# A nanobody against citrate lyase acyl carrier protein

The target is bacterial citrate lyase acyl carrier protein.

Target sequence: MNIKKQAISGTLLSNDCLVAIEPGDGDIEIQIESIVKDAFGDQIEKAIREKLSEMNIVSCRVKIEDKGALDCTIKARVEVAVNRSYE

Starting nanobody, numbered sequentially along the chain: QVQLVESGGGLVQTGGSLRLSCAASGRTLRDYIVGWFRQAPGKEREFVSSIIVSNGWTFYANSVKGRFTISRDNAKNTVYLQMNSLKAEDTAVYYCAAIDLERVTGGPFGDYAYWGQGTQVTVSS

Co-folded model of the target and the binder:
């Protein structure tokens, strides 16, 4: 599966996250924006990588701004962004 | 309803620089994604760059990465496109466009709701 274009999903409201995805250069790069990144960054990255693996994505760049989203919300926003990126 | 006015276009030599401005009135751009698009004669309008105004995330077409920089000035309700190392293929009418972030579909390429009238950029050798 190849990401074909940039796409976004989600909001910056409480308990949500904003996810952007774009084509990668043969690997997965994840950029996390959060003032609590030291405490929760590994958990957020794991949720993103798990969803990307489930969707067979092996190359992309992901940005996330998290406002306290649950893992299931993060995974849902990633899935929607991936689906929007296919053309 | 937001109204957008582009400025800063003109004639510049290859390798030169221009800064385009997209000034908004009617509504603050805070909750919008703002994009720059361009259209050369006989070609389809193409995405150049965009910014999510609330958090400053930026997106670029591959053809302009490293040469163009999009930025925002919230106090002036204005978005800028700094264009460096200009090439003949950058010649086009440049359009500023905006859409509410919560209404965008398909990411930075979605259906933008508000459009400026365009500003001509001409790059001569």
């Amino acid at each position: 599966m190849n990401i074909k274009k940039q796409a976004i999903s989600g909001t910056l409201l409480s308990n949500d996250c904003l996810v952007a995805i774009e084509p990668g250069d043969g690997d997965i790069e994840i950029q996390i924006e959060s003032i609590v990144k030291d405490a929760f960054g590994d958990q957020i990255e794991k949720a993103i990588r798990e969803k990307l693996s489930e969707m067979n994505i092996v190359s992309c760049r992901v940005k996330i701004e998290d406002k306290g989203a649950l893992d299931c919300t993060i995974k849902a926003r990633v899935e929607v962004a991936v689906n929007r990126s296919y053309e | 309803q937001v109204q957008l006015v582009e400025s800063g276009g003109g004639l510049v030599q290859t390798g030169g620089s221009l800064r385009l401005s997209c000034a908004a009135s009617g509504r603050t751009l805070r909750d919008y994604i703002v994009g720059w698009f361009r259209q050369a004669p006989g070609k389809e309008r193409e995405f150049v760059s965009s910014i999510i105004v609330s958090n400053g995330w930026t997106f670029y077409a591959n053809s302009v990465k490293g040469r163009f920089t999009i930025s925002r000035d919230n106090a002036k309700n204005t978005v800028y496109l700094q264009m460096n190392s200009l090439k003949a293929e950058d010649t086009a009418v440049y359009y500023c466009a905006a859409i509410d972030l919560e209404r965008v579909t398909g990411g930075p390429f979605g259906d933008y709701a508000y459009w400026g009238q365009g500003t001509q950029v001409t790059v001569s050798s």

All structures and outcomes here are computed predictions, plausible but untested by experiment.

## Round 1: Ile52Thr and Gly107Pro

The binder's Ile52, in CDR2, lightly touches target Ile8 and Leu18, while Gly107, in CDR3, grazes target Ala7 and Ile8. They become threonine and proline.

The variant ranks far worse and has no reliable predicted placement, so the starting sequence remains the working design. Threonine brings a hydroxyl to a nonpolar surface, and proline restricts a backbone that glycine leaves free. Either could be responsible.

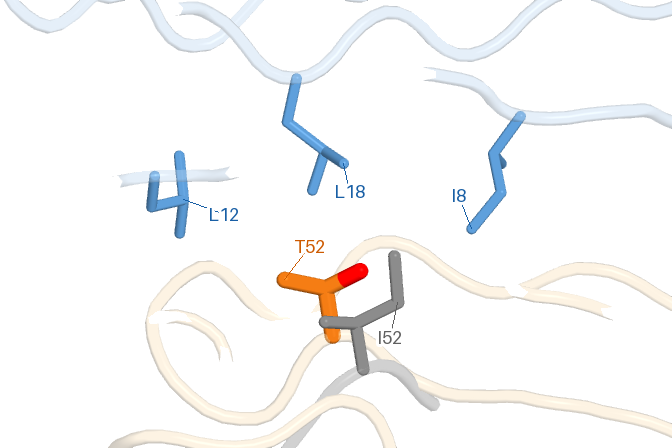
Ile52Thr near target Ile8, Leu12 and Leu18, with the old side chain in gray, the new one in orange and target residues in blue. These views use one predicted model apiece and draw its polar contacts as dashes; the text counts only contacts that most of the models share.

## Round 2: Phe59Ile and Gly107Trp

Phe59 in CDR2 rests against target Gln6 and Ala20. It becomes isoleucine, while Gly107, at the edge of target Ala7 and Ile8, becomes tryptophan.

This pair ranks worse and is dropped. With the complex too uncertain to read, the cause is open: isoleucine lacks the flat face of the ring, and tryptophan may need more room than the loop offers.

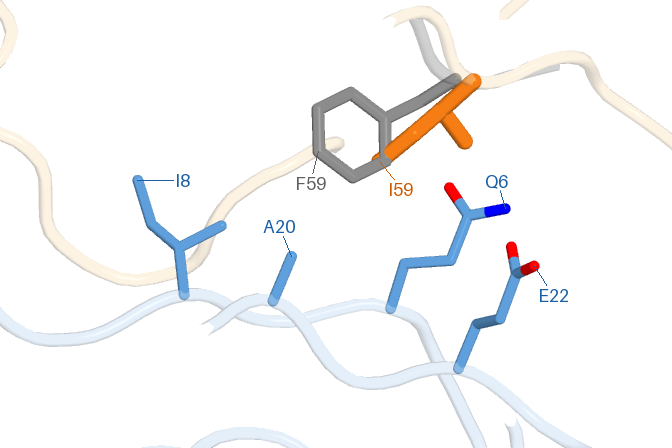
Phe59Ile with target Gln6, Ile8, Ala20 and Glu22.

## Round 3: Ser54Gly and Phe59Leu

Ser54 in CDR2, which brushes target Leu12, loses its side chain. Phe59, against target Gln6 and Ala20, becomes leucine.

The result ranks worse, without a dependable binding geometry, and the working design stands. Leucine preserves hydrophobicity but not aromatic shape, and glycine may loosen CDR2. Their effects cannot be separated.

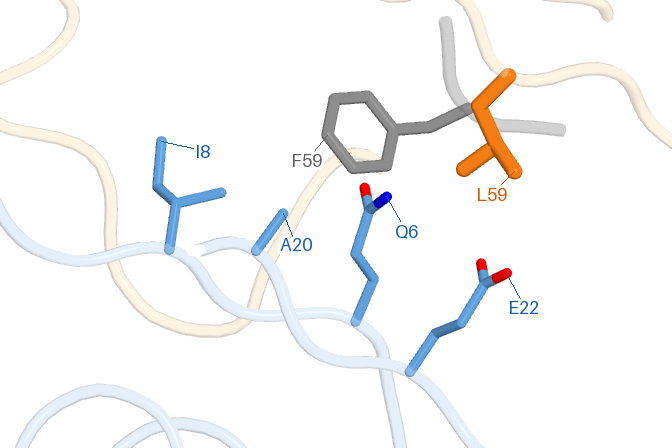
Phe59Leu with target Gln6, Ile8, Ala20 and Glu22.

## Round 4: Ile52Val and Thr58Trp

Both substitutions lie in CDR2. Valine shortens Ile52, which just reaches target Ile8 and Leu18, and tryptophan replaces Thr58, which grazes target Lys63.

The variant ranks worse and is set aside. No clear arrangement of the complex emerges. Valine may fall short of the nonpolar surface, or the large indole may disturb the neighboring binder residues Trp57 and Phe59.

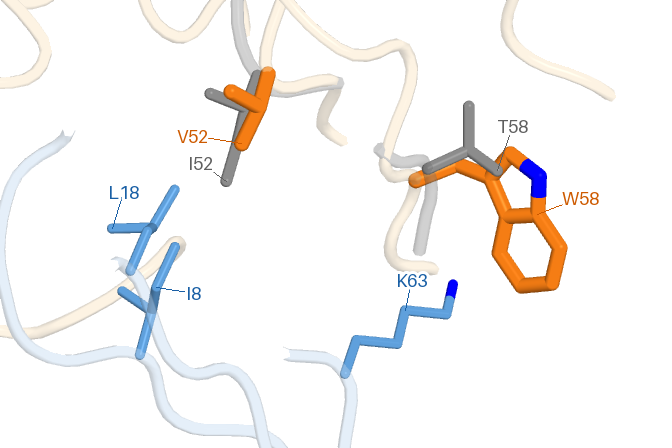
Ile52Val and Thr58Trp with target Ile8, Leu18 and Lys63.

## Round 5: Ser54Ala and Thr105Ser

Ser54, in light contact with target Leu12, becomes alanine. Thr105 in CDR3, which has no consistent partner on the target, becomes serine.

Together they rank better and enter the working design. Ala54 still brushes Leu12, and Ser105 now just reaches Arg84 on a target helix. A methyl group may suit the neighboring leucine, and serine may let CDR3 settle closer, but these faint contacts credit neither substitution individually.

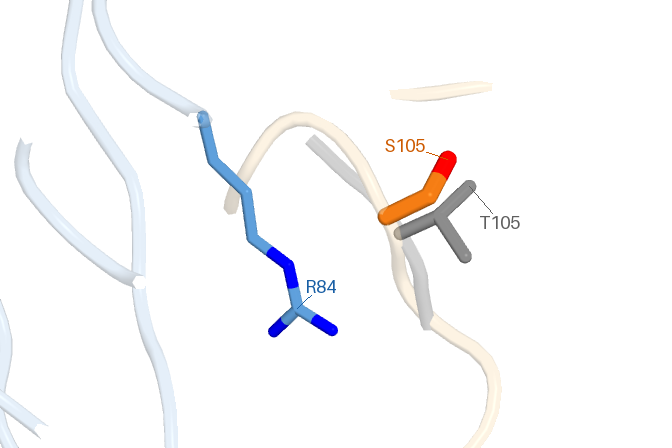
Thr105Ser beside target Arg84.

## Round 6: Ile33Val

Ile33 in CDR1 makes marginal contact with target Ile8. Valine keeps its branched, nonpolar character with one carbon fewer.

The design ranks better, and Val33 is carried forward. Its own contact remains slight, but CDR3 rearranges: the binder's Pro108 and Phe109 leave target Gln6, and Phe109 settles against target Ala7 and Ile8. The smaller residue probably helps indirectly, by letting the aromatic ring reach a more hydrophobic surface.

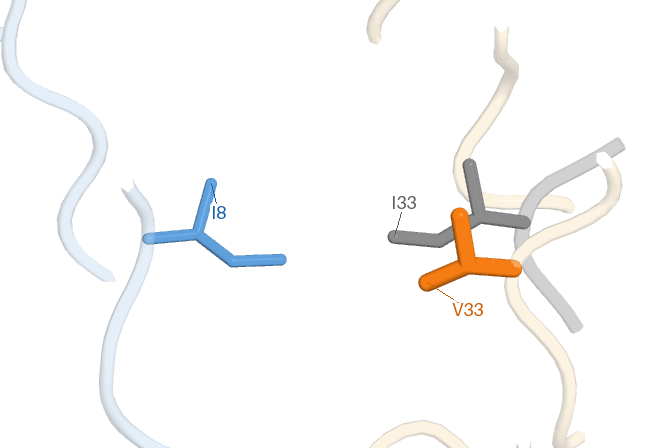
Ile33Val beside target Ile8.

## Round 7: Pro108Asn

Pro108 in CDR3 now has no steady contact with the target. Asparagine replaces it with a polar side chain and a freer backbone.

The substitution ranks worse and is not kept. Asn108 only grazes target Lys5. The binder's Thr58 gains a backbone hydrogen bond to target Lys63, and Phe59 shifts from target Ile8 toward Glu22. Binder Asn55 loses its contact with target Leu12, and Val104 its backbone hydrogen bond to target Arg84. In this setting, releasing the proline seems to trade nonpolar packing for a poorer fit.

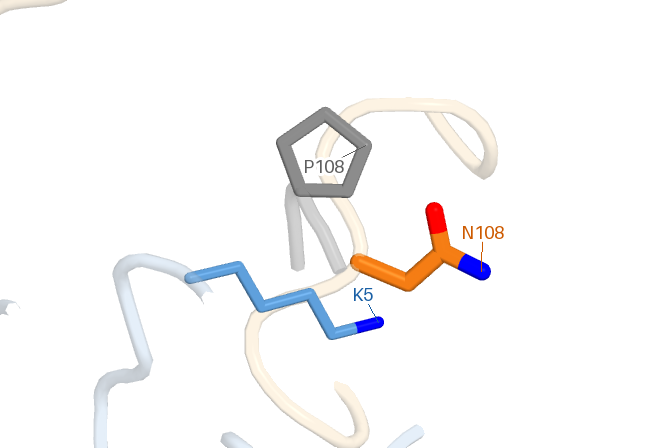
Pro108Asn beside target Lys5.

## Round 8: Pro108Asn and Ala113Asp

The same asparagine is paired with an aspartate in place of Ala113. Neither original CDR3 residue has a lasting target contact.

This combination also ranks worse, leaving the working design unchanged. Neither new residue engages the target. Binder Thr58 again bonds to target Lys63, Phe59 again exchanges target Ile8 for Glu22, and Phe109 regains target Gln6. The recurring loss at Ile8 suggests that this contact matters more than those gained.

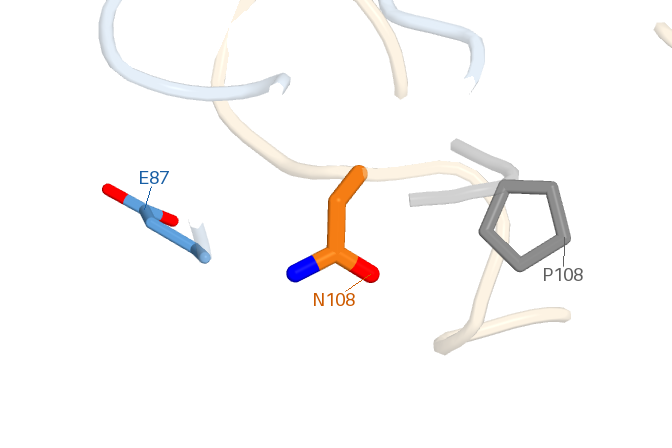
Pro108Asn with target Glu87, the old binder superimposed on the new pose.

## Round 9: Phe59Val

The binder's Phe59 spans target Gln6, Ile8 and Ala20 in the working design. Here it alone changes, to valine.

The variant ranks far worse, cannot be placed with confidence, and is discarded. This isolates the importance of position 59. Together with the isoleucine and leucine variants, it suggests that hydrophobicity is insufficient: a broad ring seems necessary to bridge the target strands carrying Ile8 and Ala20.

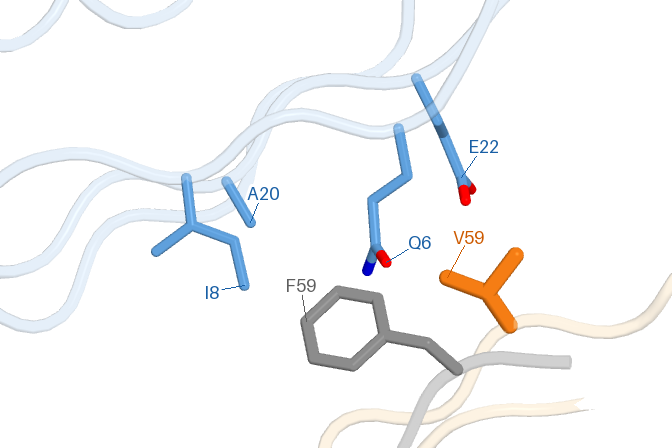
Phe59Val with target Gln6, Ile8, Ala20 and Glu22.

## Round 10: Asp100Leu and Pro108Asn

Leucine removes the charge of Asp100, and asparagine again replaces Pro108. Both original CDR3 residues lack steady target contacts.

The pair ranks better and becomes the working design. Asn108 forms a backbone-to-backbone hydrogen bond with target Gln6, and binder Gly107 forms another with target Arg84. Unlike proline, asparagine has a backbone NH to offer, yet alone it ranks worse. Leu100 therefore makes the difference in this pairing, although it stays clear of the target. It may favor a loop shape that presents the backbone for bonding; its effect alone is untested.

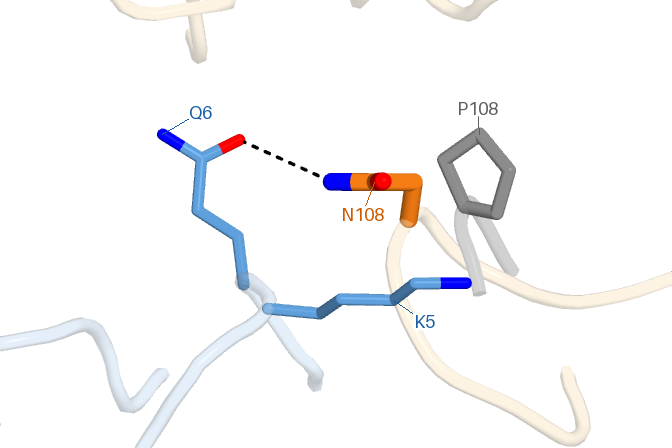
Pro108Asn with target Lys5 and Gln6.

## Round 11: Ser105Tyr and Gly107Leu

In CDR3, Ser105 lightly touches target Arg84 and Glu87, and Gly107 bonds to the backbone of Arg84. They become tyrosine and leucine.

The variant ranks far worse and is dropped. Tyr105 leans on Arg84 and Leu107 on target Gln6, but the backbone bonds from binder positions 107 and 108 vanish, and Phe109 leaves target Ala7 and Ile8. The added bulk probably displaces the loop, costing more than the new packing supplies.

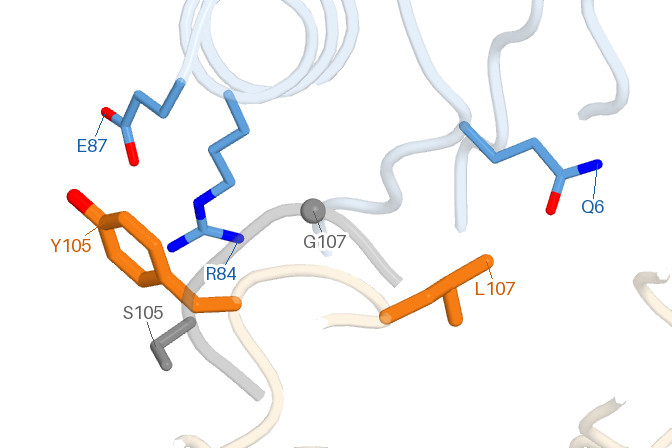
Gly107Leu and Ser105Tyr with target Gln6, Arg84 and Glu87, the old binder superimposed on the new pose.

## Round 12: Val104Ile and Phe109Tyr

Val104 in CDR3 lies against target Ile8 and makes a backbone hydrogen bond to target Arg84, while Phe109 covers target Ala7 and Ile8. The substitutions add a carbon and a hydroxyl, respectively.

Conservative as they look, they rank far worse and are not retained. Ile104 keeps Ile8 but loses the Arg84 bond, and Tyr109 has no stable contact. The binder's framework residue Tyr60 also loses its backbone hydrogen bond to target Gln6. The fit around Ile8 may be too close for either addition, though the pair does not show which.

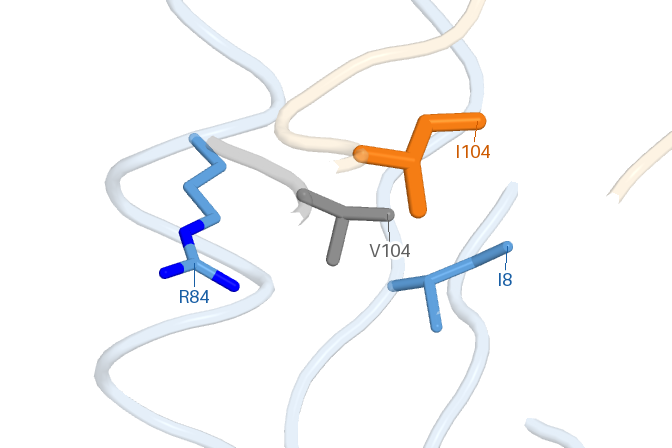
Val104Ile with target Ile8 and Arg84.

## Round 13: Phe109Ser

Serine replaces the binder's Phe109, the ring that covers target Ala7 and Ile8.

This single change ranks far worse, so phenylalanine stays. Ser109 does not engage the target, and binder Asn55, Phe59 and Tyr60 lose their contacts with target Leu12, Ile8 and Gln6, respectively. Phe59 moves to target Glu22, while binder Trp57 and Thr58 gain hydrogen bonds to target Glu33 and Lys63. Such widespread changes suggest that Phe109 helps set the orientation of the whole nanobody.

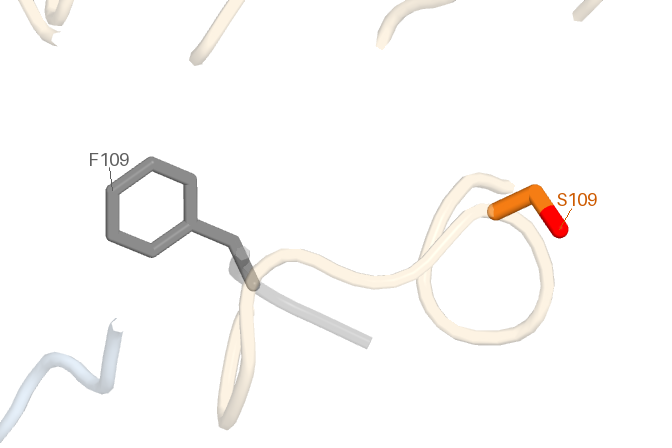
Phe109Ser, with the old binder superimposed on the new pose and no target residue near enough to draw.

## Round 14: Ser105Tyr

Tyrosine now replaces the binder's Ser105 on its own, at the fringe of target Arg84 and Glu87.

The design ranks worse, and serine is retained. Tyr105 reaches target Thr11 and Leu18 and hydrogen-bonds to the backbone of target Leu12. Binder Thr58 and Phe109 also gain contacts, with target Lys63 and Gln6. However, binder Ile52 and Leu101 lose Leu18, and Val104 loses its bond to Arg84. The tyrosine appears to compete for surface that is already well covered. The larger drop in round 11 suggests that Gly107Leu adds a cost of its own there.

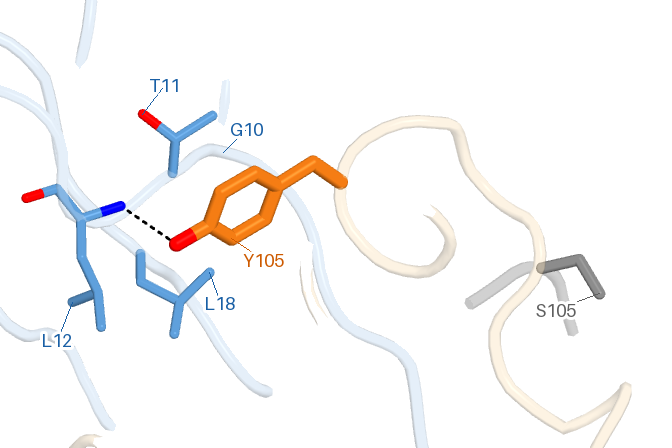
Ser105Tyr with target Gly10, Thr11, Leu12 and Leu18, the old binder superimposed on the new pose.

## Round 15: Ser105Ala and Phe109Asp

The binder's Ser105, near target Arg84 and Glu87, becomes alanine. Phe109, against target Ala7 and Ile8, becomes aspartate.

The pair ranks far worse and is set aside. Ala105 grazes Ile8 and Arg84, Asp109 finds no steady partner, and the backbone bonds of binder Gly107 and Asn108 disappear. A carboxylate is poorly suited to a nonpolar patch, and round 13 makes loss of the ring a likely cause. Alanine's own effect remains unknown.

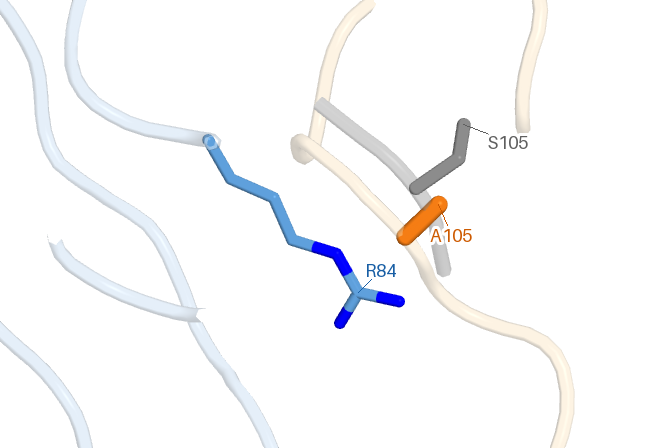
Ser105Ala beside target Arg84.

## Round 16: Trp57Tyr and Phe59Val

Trp57 in CDR2 lies across the target's strands, contacting Leu18, Ala20, Lys63, Ile64 and Glu65. It becomes tyrosine, while Phe59, over target Gln6, Ile8 and Ala20, becomes valine.

The variant ranks far worse, with no trustworthy model of the complex, and is dropped. Tyrosine offers less surface than tryptophan, but Phe59Val alone already causes a large decline, so the contribution of Trp57Tyr cannot be judged.

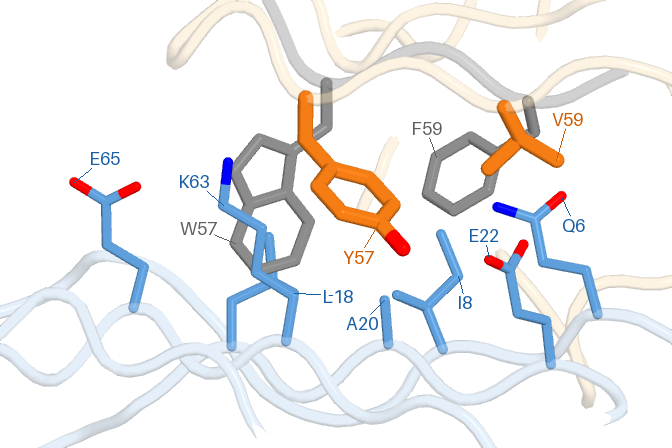
Trp57Tyr and Phe59Val with target Gln6, Ile8, Leu18, Ala20, Glu22, Lys63 and Glu65.

## Round 17: Phe59Val and Ser105Thr

Valine again replaces the binder's Phe59 over target Gln6, Ile8 and Ala20. Ser105, near target Arg84 and Glu87, reverts to threonine.

The result ranks far worse, and the working design stands. Val59 keeps Gln6 but reaches neither Ile8 nor Ala20. Thr105 makes a backbone hydrogen bond to Arg84, while binder Tyr60 loses its bond to Gln6 and Phe109 loses target Ala7. This fits the earlier inference that valine cannot cover the surface the ring spans.

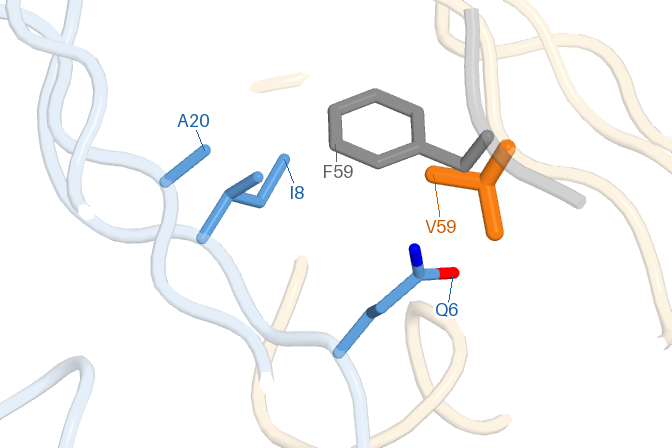
Phe59Val with target Gln6, Ile8 and Ala20.

## The final design

The best design is that of round 10, carrying Ile33Val, Ser54Ala, Asp100Leu, Thr105Ser and Pro108Asn. It ranks far better than the starting nanobody, and its interface is predicted with confidence.

Final sequence: QVQLVESGGGLVQTGGSLRLSCAASGRTLRDYVVGWFRQAPGKEREFVSSIIVANGWTFYANSVKGRFTISRDNAKNTVYLQMNSLKAEDTAVYYCAAILLERVSGGNFGDYAYWGQGTQVTVSS

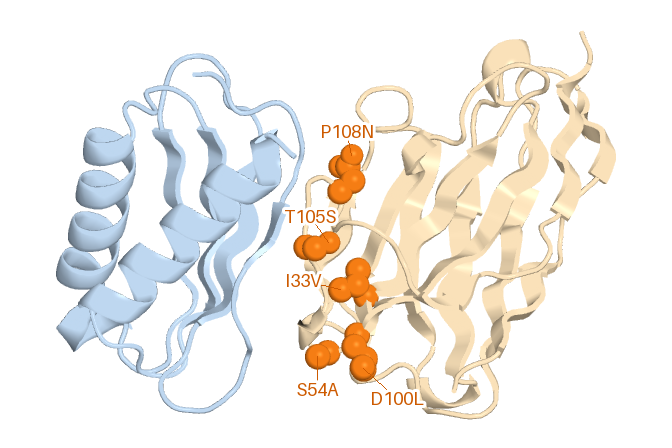
The final complex, with the target in pale blue, the binder in pale orange and the side chains that differ from the start as orange spheres.

## What this target wants from a binder

The predictions favor close nonpolar coverage of the target's strands at Ala7, Ile8, Leu18 and Ala20. The clearest requirements are phenylalanines at binder positions 59 and 109, both touching Ile8. Binder Trp57 supplies a broad aromatic face from target Leu18 to Glu65, and the aliphatic Ile52, Leu101 and Val104 fill in around target Ile8 and Leu18, although none of these is varied alone.

Hydrogen bonds surround this core. Binder Asn55 bonds to target Glu65 while resting against Leu12. Backbone bonds link binder Tyr60 and Asn108 to target Gln6, and binder Val104 and Gly107 to target Arg84.

At the binder's margins, the predictions favor small residues: Val33, the pair Ala54 and Ser105, and Gly107. Asn108 is favored only alongside Leu100. They disfavor aliphatic replacements at position 59, polar or charged ones at 109, and bulk at 105 or 107. Added contacts tend not to pay when they pull the binder away from Ile8 and Leu18 or break its backbone bonds to Gln6 and Arg84.